# Nanobody mutants against a GCN5-related N-acetyltransferase

The target is a GCN5-related N-acetyltransferase from Nitrobacteraceae.

Target sequence: MTDKPLHTLRPLERADLEKIGWMEAEIAKISFPDDPITDVGFYVKKLEKLFGDKEAATFVAERDGEIVGWSYVSIRRNFITKQPYGDYHSIYIDPSQRGSGLSNLLMNSVFDWCKAQKLDHVVFRTRATNEPMKGVLARVGFVPTQIYLEKPLKD

Starting nanobody, numbered sequentially along the chain: QVQLQESGGGLVQPGSSLRLSCAASGFTFDKYWMHWVRQAPGKGPEWVSIIGAESFYKNYATSVKGRFSISRDNPSKTLYLQMNSLRPEDSAVYYCARAKNPNNYAYLPNGAFAYRGQGTQVTVSS

Folding the sequences together gives this model.
């Protein structure tokens, strides 16, 4: 073990876009299993919009010079009340980093940023069947406040 | 002007506790992640602990984990290090430290902390 943190954490840089775009595509396979958008170029274009956005924060995690994790969050406003909140868009953790504390680093960095922006809550959406993610979210203090329901209309 | 002033060090026996304080001024304290580093005679700086701007993230060097606790009080612009079960190998000058800008969240290679105070001496001796 070393006498320094295992991971470093920094904002997104343009040189990261292909790797982070790939991570977004991997998240999409889990989040939209029936019809994921897997084109890395699609995500690179969306990520380009984050540069210079003062209402977003990006967190790129490195270990030994390799990108091993990523999160980003943006400020959104409730449609009715106009109250701002943090919309936690993505968390990716390379499978090799299980048990390393990386999820704690990424999630708590988002919470710190959102609190520094004077936001009073952070929103995270996940599929109802994603029990591992629901477990992680509960351990860091997320509580369910809404349900999203679909009624299938196809026979 | 960025200013950091450490205090609370002293000469204690093994097993003792000390609480270090760091008074900060000249910058927006609550936007910066803060660190404790220490330096023993004849050694390079050693990272000790980190705390996020709003205290959601904390981490420690393996040599102090379970014995030291980092905290901060943003209204009073003060950083703390509670040091319990002190050992002779904890003897060092302790510095609170801040990175050059708020986008540098975690420890950087080569000890790239742009600002630190004068330090406070901790000596653990039987």
């Amino acid at each position: 073990m070393t006498d320094k943190p295992l991971h470093t954490l920094r904002p997104l840089e343009r040189a990261d876009l292909e790797k982070i775009g790939w991570m977004e595509a991997e998240i999409a396979k889990i989040s939209f299993p029936d019809d994921p958008i897997t084109d890395v170029g699609f995500y690179v274009k969306k990520l380009e919009k984050l540069f210079g956005d003062k209402e977003a924060a990006t967190f790129v995690a490195e270990r030994d010079g390799e990108i091993v994790g990523w999160s980003y969050v943006s400020i959104r406003r409730n449609f009715i009340t106009k109250q701002p909140y943090g919309d936690y868009h993505s968390i990716y953790i390379d499978p090799s980093q299980r048990g390393s504390g990386l999820s704690n680093l990424l999630m708590n960095s988002v919470f710190d940023w959102c609190k520094a922006q004077k936001l009073d809550h952070v929103v995270f959406r996940t599929r109802a069947t994603n029990e591992p993610m629901k477990g992680v979210l509960a351990r860091v203090g997320f509580v369910p406040t809404q349900i999203y329901l679909e009624k299938p209309l196809k026979d | 002007q960025v200013q950091l002033q450490e205090s609370g060090g002293g000469l204690v026996q093994p097993g003792s506790s000390l609480r270090l304080s760091c008074a900060a001024s000249g910058f927006t304290f609550d936007k910066y992640w803060m660190h404790w580093v220490r330096q023993a005679p004849g050694k390079g700086p050693e990272w000790v602990s980190i705390i996020g701007a709003e205290s959601f993230y904390k981490n420690y060097a393996t040599s102090v984990k379970g014995r030291f606790s980092i905290s901060r009080d943003n209204p009073s612009k003060t950083l703390y290090l509670q040091m319990n079960s002190l050992r002779p190998e904890d003897s060092a000058v302790y510095y609170c430290a801040r990175a050059k800008n708020p986008n540098n969240y975690a420890y950087l290679p080569n000890g790239a902390f742009a600002y630190r105070g004068q330090g406070t001496q901790v000596t653990v001796s039987s």

All structures and binding changes are computed by a structure prediction model, not measured.

## 1. Glu54 to Gln, Phe56 to Ile, Tyr57 to Phe, Tyr107 to Phe

In the binder's CDR2, Glu54, Phe56 and Tyr57 lie along the target's helical face around Asn108, Asp112 and Lys115. Tyr107 in CDR3 rests against target Lys4 and Pro5. Computed for these mutations: tighter binding to the target. This mutant becomes the current lead.

The nanobody shifts. Gln54 touches target Lys115 and Ala116, Ile56 keeps its predecessor's partners, Phe57 gains target Leu9, Ser109 and Asp112 as packing partners, and Phe107 trades target Lys4 for Thr8. Binder Asn59 and Ser63 form new hydrogen bonds to target His7 and Asp3. Removing a negative charge beside target Asp112 may help, but the contributions cannot be separated.

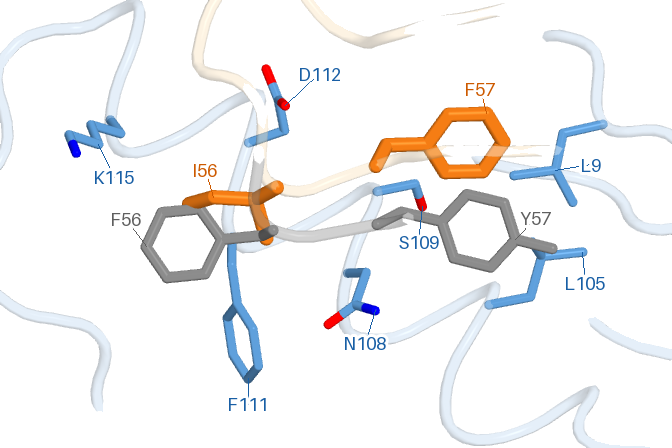
Tyr57 to Phe and Phe56 to Ile (old side chains gray, new orange), with target residues including Leu105, Phe111 and Asp112 in blue. In every panel, a dashed line is a polar contact in that particular model; only those that persist from model to model count as bonds in the text.

## 2. Gly52 to Ala, Phe107 to Pro

Gly52 in CDR2 grazes target Asp112, while Phe107 lies against target Pro5 and Thr8. Note: this pair is expected to weaken the complex.

The pose shifts, with Ala52 pressing on target Asp112 and Pro107 only brushing Thr8. Binder Phe57 loses target Leu9, Ser109 and its backbone hydrogen bond to Asp112. Crowding at the helix or lost aromatic surface could be responsible.

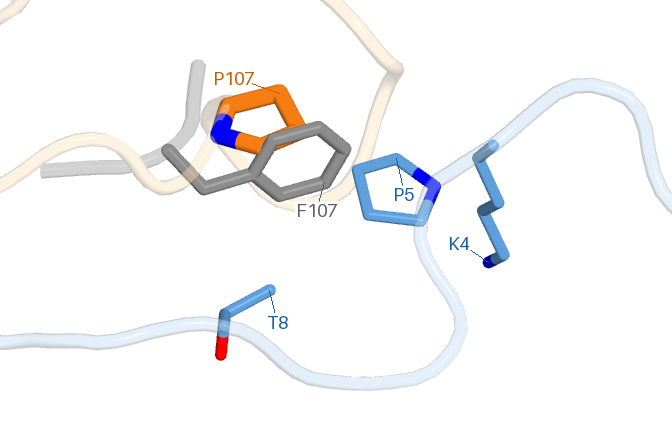
Phe107 to Pro beside target Lys4, Pro5 and Thr8.

## 3. Asn59 to Ser

Binder Asn59, in CDR2, touches target Pro5 and hydrogen-bonds to the backbone of His7. Basically, this mutation pushes predicted binding downward.

Ser59 loses the hydrogen bond and hardly reaches target Pro5. Serine is polar too, but probably too short to bridge the gap that the amide spans.

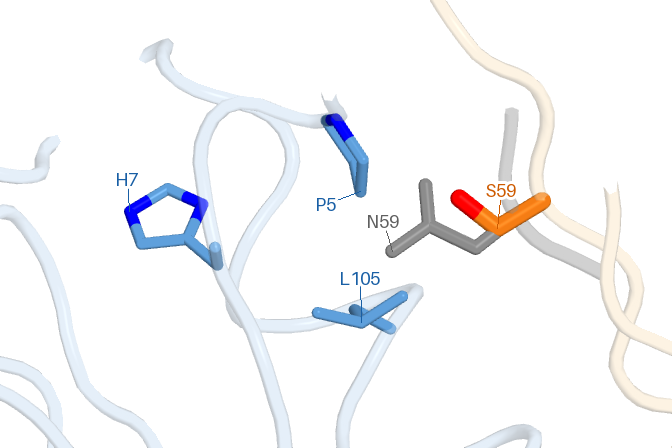
Asn59 to Ser with target Pro5, His7 and Leu105.

## 4. Gln54 to His, Ile56 to Asn

Gln54 contacts target Lys115 and Ala116, and Ile56 sits among target Asn108, Phe111, Asp112 and Lys115. Computed for this pair: much weaker binding.

The model cannot place this mutant reliably, so its contacts are unknown. A polar amide may be a poor substitute for isoleucine against target Phe111, though the histidine could also be at fault.

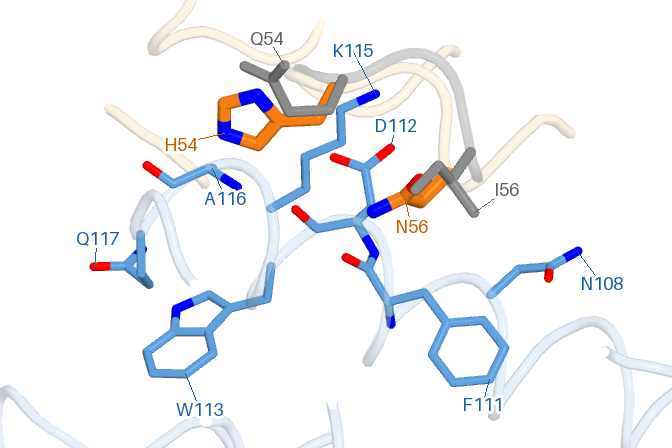
Ile56 to Asn and Gln54 to His, overlaid on the current lead's pose near target Phe111, Asp112 and Lys115.

## 5. Gln54 to Leu

Besides touching target Lys115 and Ala116, Gln54 hydrogen-bonds through its backbone to Asp112. Note: leucine here is expected to weaken the complex greatly.

No dependable binding geometry emerges. Leucine is similar in size but branched and nonpolar, so the site may need glutamine's polarity or slimmer shape.

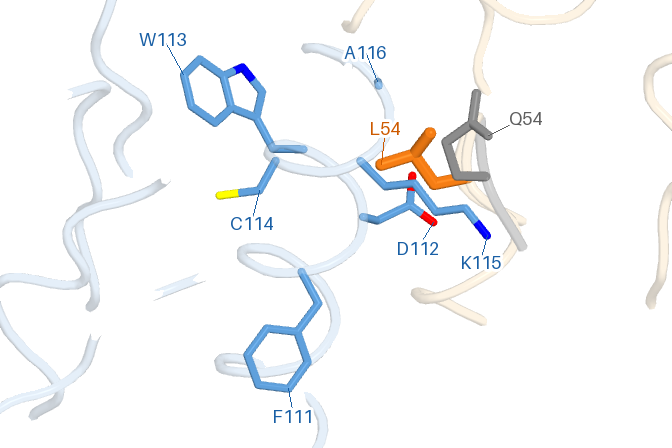
Gln54 to Leu, overlaid on the current lead's pose near target Asp112, Lys115 and Ala116.

## 6. Gly52 to Ile, Ser55 to Arg, Asn103 to Tyr, Tyr105 to His

Gly52 skims target Asp112, to which the Ser55 backbone hydrogen-bonds. In CDR3, Asn103 brushes target Gln117, while Tyr105 covers target Leu9, Arg10, Pro11 and Phe59 and hydrogen-bonds to the Thr58 backbone. Basically, this set pushes modelled binding sharply downward.

The docking is too uncertain to show why. Added bulk may crowd CDR2, and histidine lacks tyrosine's reach.

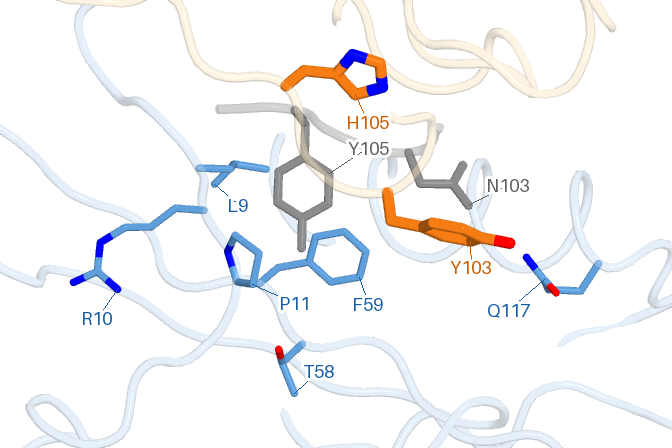
Tyr105 to His and Asn103 to Tyr, overlaid on the current lead's pose near target Pro11, Phe59 and Gln117.

## 7. Ala53 to Lys, Phe107 to Tyr

The backbone of Ala53, in CDR2, hydrogen-bonds to target Asp112, and Phe107 meets target Pro5 and Thr8. Computed for these mutations: far weaker binding.

There is no trustworthy pose to inspect. Lysine might be expected to suit a nearby aspartate, but its long chain may not fit this turn. The restored hydroxyl at binder position 107 is another suspect.

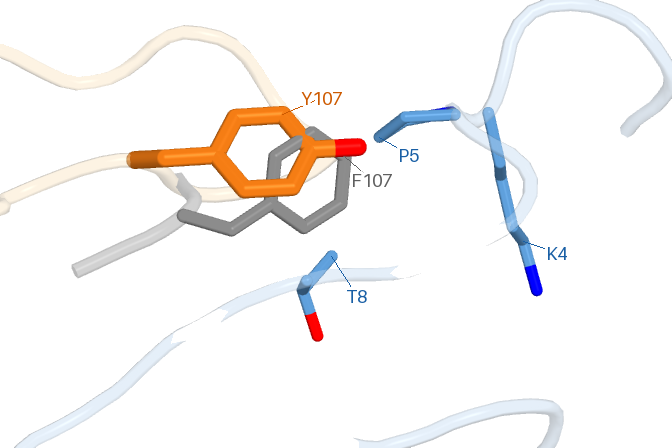
Phe107 to Tyr, overlaid on the current lead's pose near target Lys4, Pro5 and Thr8.

## 8. Gln54 to Glu, Ile56 to Leu, Phe57 to Tyr, Ala106 to Pro

Gln54, Ile56 and Phe57 line the target helix around Asp112, and Ala106 in CDR3 just reaches target Leu9. Note: this combination is expected to weaken the complex severely.

The mutant's placement is unresolved. Glutamate returns a negative charge near target Asp112 and proline restricts the CDR3 backbone, but neither effect is isolated.

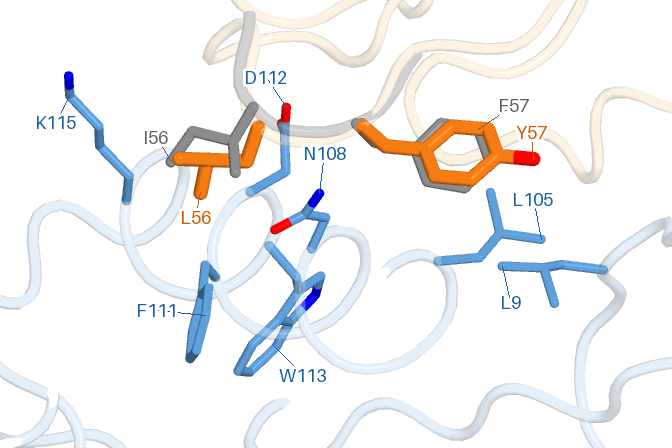
Phe57 to Tyr and Ile56 to Leu, overlaid on the current lead's pose near target Leu9, Leu105 and Phe111.

## 9. Ile56 to Phe, Phe107 to Tyr

Both mutations restore starting residues. Ile56 lies against the target helix at Phe111, and Phe107 against target Pro5 and Thr8. Basically, the double reversion pushes predicted binding steeply downward.

Both new residues keep the same partners, and binder Phe57 merely stops packing against target Asp112, so the contacts explain little of the drop. At least one of Ile56 and Phe107 appears to matter in the current lead.

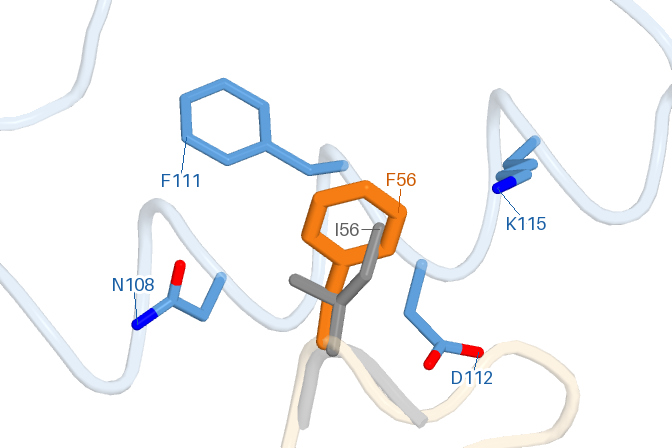
Ile56 to Phe among target Asn108, Phe111, Asp112 and Lys115.

## 10. Gly52 to Ala, Gln54 to Gly, Phe57 to Tyr, Phe107 to Trp

Gly52 and Gln54 border target Asp112, Phe57 spans target Leu9 and Leu105, and Phe107 touches target Pro5 and Thr8. Computed for this set: much weaker binding to the target.

No convincing arrangement is found. The larger aromatics may fit poorly, or losing the glutamine side chain may loosen the hold on the helix.

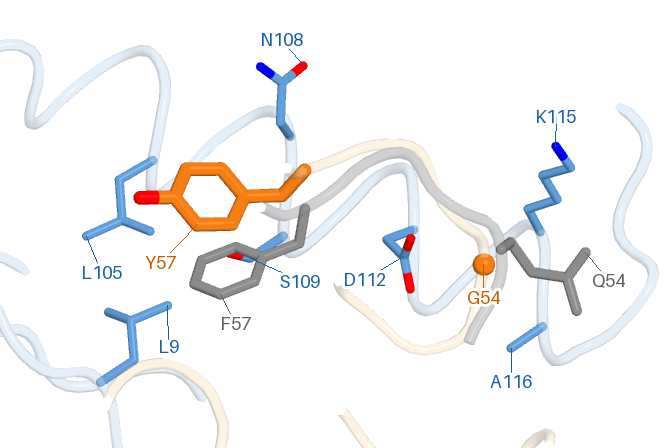
Phe57 to Tyr and Gln54 to Gly with target Leu9, Leu105, Asp112 and Lys115.

## 11. Ser55 to Gly, Ala112 to Asp

Ser55 hydrogen-bonds through its backbone to target Asp112. The binder's own Ala112, in CDR3, has no lasting target contact. Note: this pair is expected to strengthen the complex. Both mutations join the current lead.

Gly55 keeps the backbone bond, the new aspartate makes no consistent contact, and framework Trp47 regains target Lys4. The contacts offer no clear cause. Glycine may relax the CDR2 turn, or the aspartate may act indirectly.

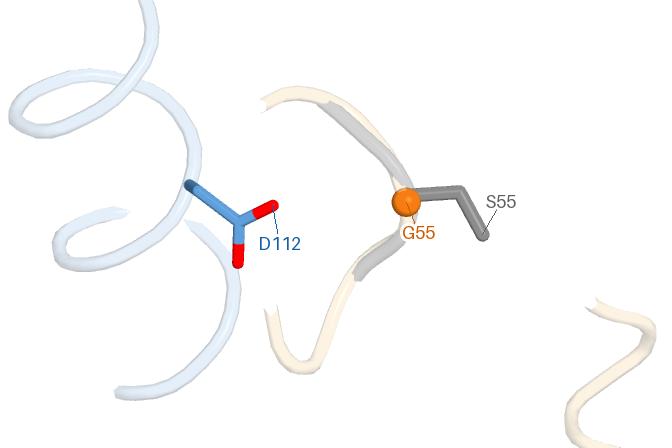
Ser55 to Gly beside target Asp112.

## 12. Ala53 to Gly, Gly55 to Gln, Tyr105 to Arg, Phe107 to Asp

The Ala53 and Gly55 backbones hold target Asp112. Tyr105 contacts target Arg10, Pro11, Thr58 and Phe59, and Phe107 covers target Lys4, Pro5 and Thr8. Basically, these mutations push computed binding downward.

Both backbone bonds survive, but Arg105 retains only target Phe59, and Asp107 has no stable partner. Binder Ala106 and Leu108 pick up target Leu9 and Thr8, which probably fails to make up for the lost aromatic packing.

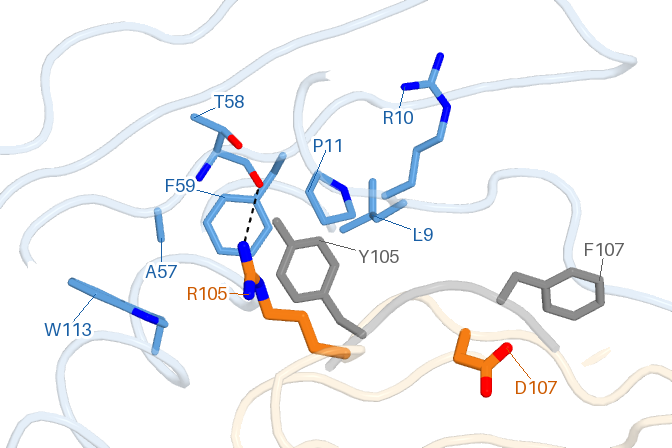
Tyr105 to Arg and Phe107 to Asp with target Arg10, Pro11, Thr58 and Phe59.

## 13. Ala106 to Arg

Ala106, between the CDR3 aromatics, makes only glancing contact with target Leu9. Computed for this mutation: tighter binding. Arg106 is carried into the current lead.

The arginine forms a salt bridge with target Glu13. Its long, positive side chain reaches a charge that alanine cannot, which likely explains the gain.

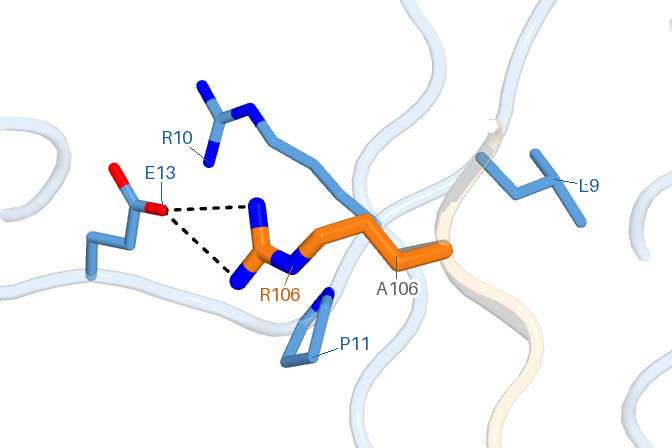
Ala106 to Arg with target Leu9, Arg10, Pro11 and Glu13.

## 14. Lys31 to Ile, Ala53 to His, Ile56 to Asn, Phe107 to Ser

Lys31 in CDR1 sits near the like charge of target Lys118. Ala53 and Ile56 engage the target helix at Asp112, and Phe107 covers target Lys4, Pro5 and Thr8. Note: this set is expected to weaken the complex greatly.

The model settles on no reliable pose. Any relief of charge repulsion is perhaps outweighed by lost hydrophobic packing or added bulk in the turn.

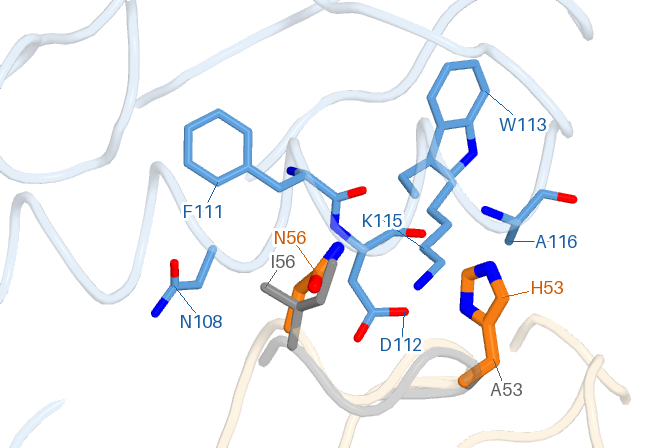
Ile56 to Asn and Ala53 to His, overlaid on the current lead's pose near target Phe111, Asp112 and Lys115.

## 15. Gly52 to Asn

Gly52 lightly contacts target Asp112 at the start of the CDR2 turn. Basically, asparagine here pushes predicted binding far downward.

The pose is uncertain, but lack of room is a plausible cause. The mutants carrying alanine or isoleucine here also fare worse, although they include other changes.

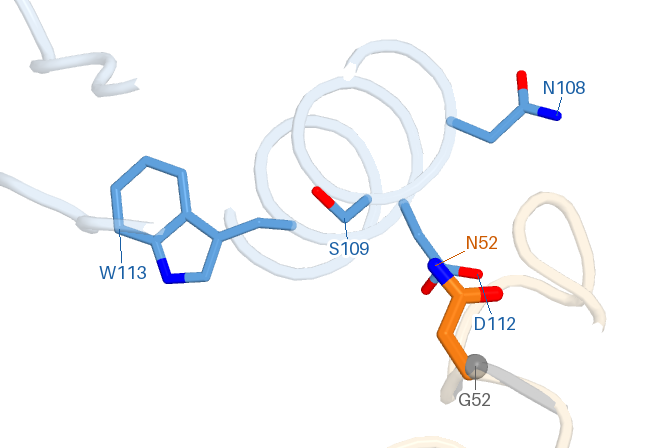
Gly52 to Asn, overlaid on the current lead's pose near target Ser109, Asp112 and Trp113.

## The final design

The best design is mutant 13, carrying Glu54 to Gln, Ser55 to Gly, Phe56 to Ile, Tyr57 to Phe, Ala106 to Arg, Tyr107 to Phe and Ala112 to Asp. Its predicted binding is far better than the starting nanobody's, with moderate confidence in the interface.

Final sequence: QVQLQESGGGLVQPGSSLRLSCAASGFTFDKYWMHWVRQAPGKGPEWVSIIGAQGIFKNYATSVKGRFSISRDNPSKTLYLQMNSLRPEDSAVYYCARAKNPNNYRFLPNGDFAYRGQGTQVTVSS

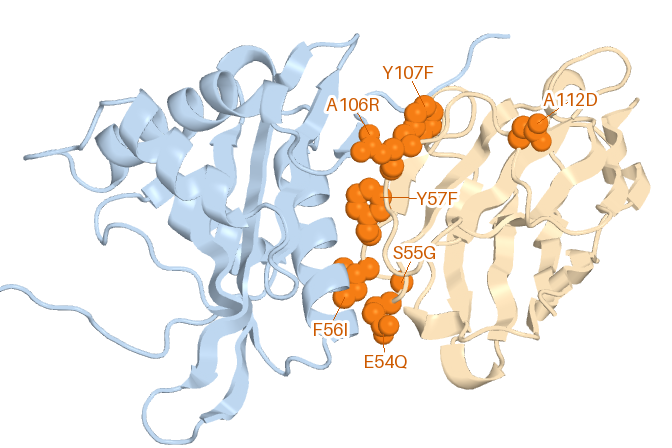
The final complex, with the target pale blue, the binder pale orange and side chains that differ from the start as orange spheres.

## What this target wants

The predictions favor a CDR2 turn whose backbone, from binder positions 53 to 57, hydrogen-bonds to target Asp112. They prefer glycine at 52 and glutamine over leucine at 54. Small residues at 53 and 55, and hydrophobic Ile56 and Phe57 against the helix, are supported only by combined mutations.

Along the target's N-terminal stretch, the models favor an amide at binder position 59 that reaches the target His7 backbone, with framework Trp47, Thr62 and Ser63 engaging target Asp3 to Pro5. In CDR3 they favor aromatic Tyr105 and Phe107, also tested only in combinations, flanking a positive Arg106 that pairs with target Glu13.

The predictions argue most directly against asparagine at binder position 52, leucine at 54 and serine at 59. More tentatively, they discourage bulk in the CDR2 turn and polar replacements for the binder's hydrophobic contacts.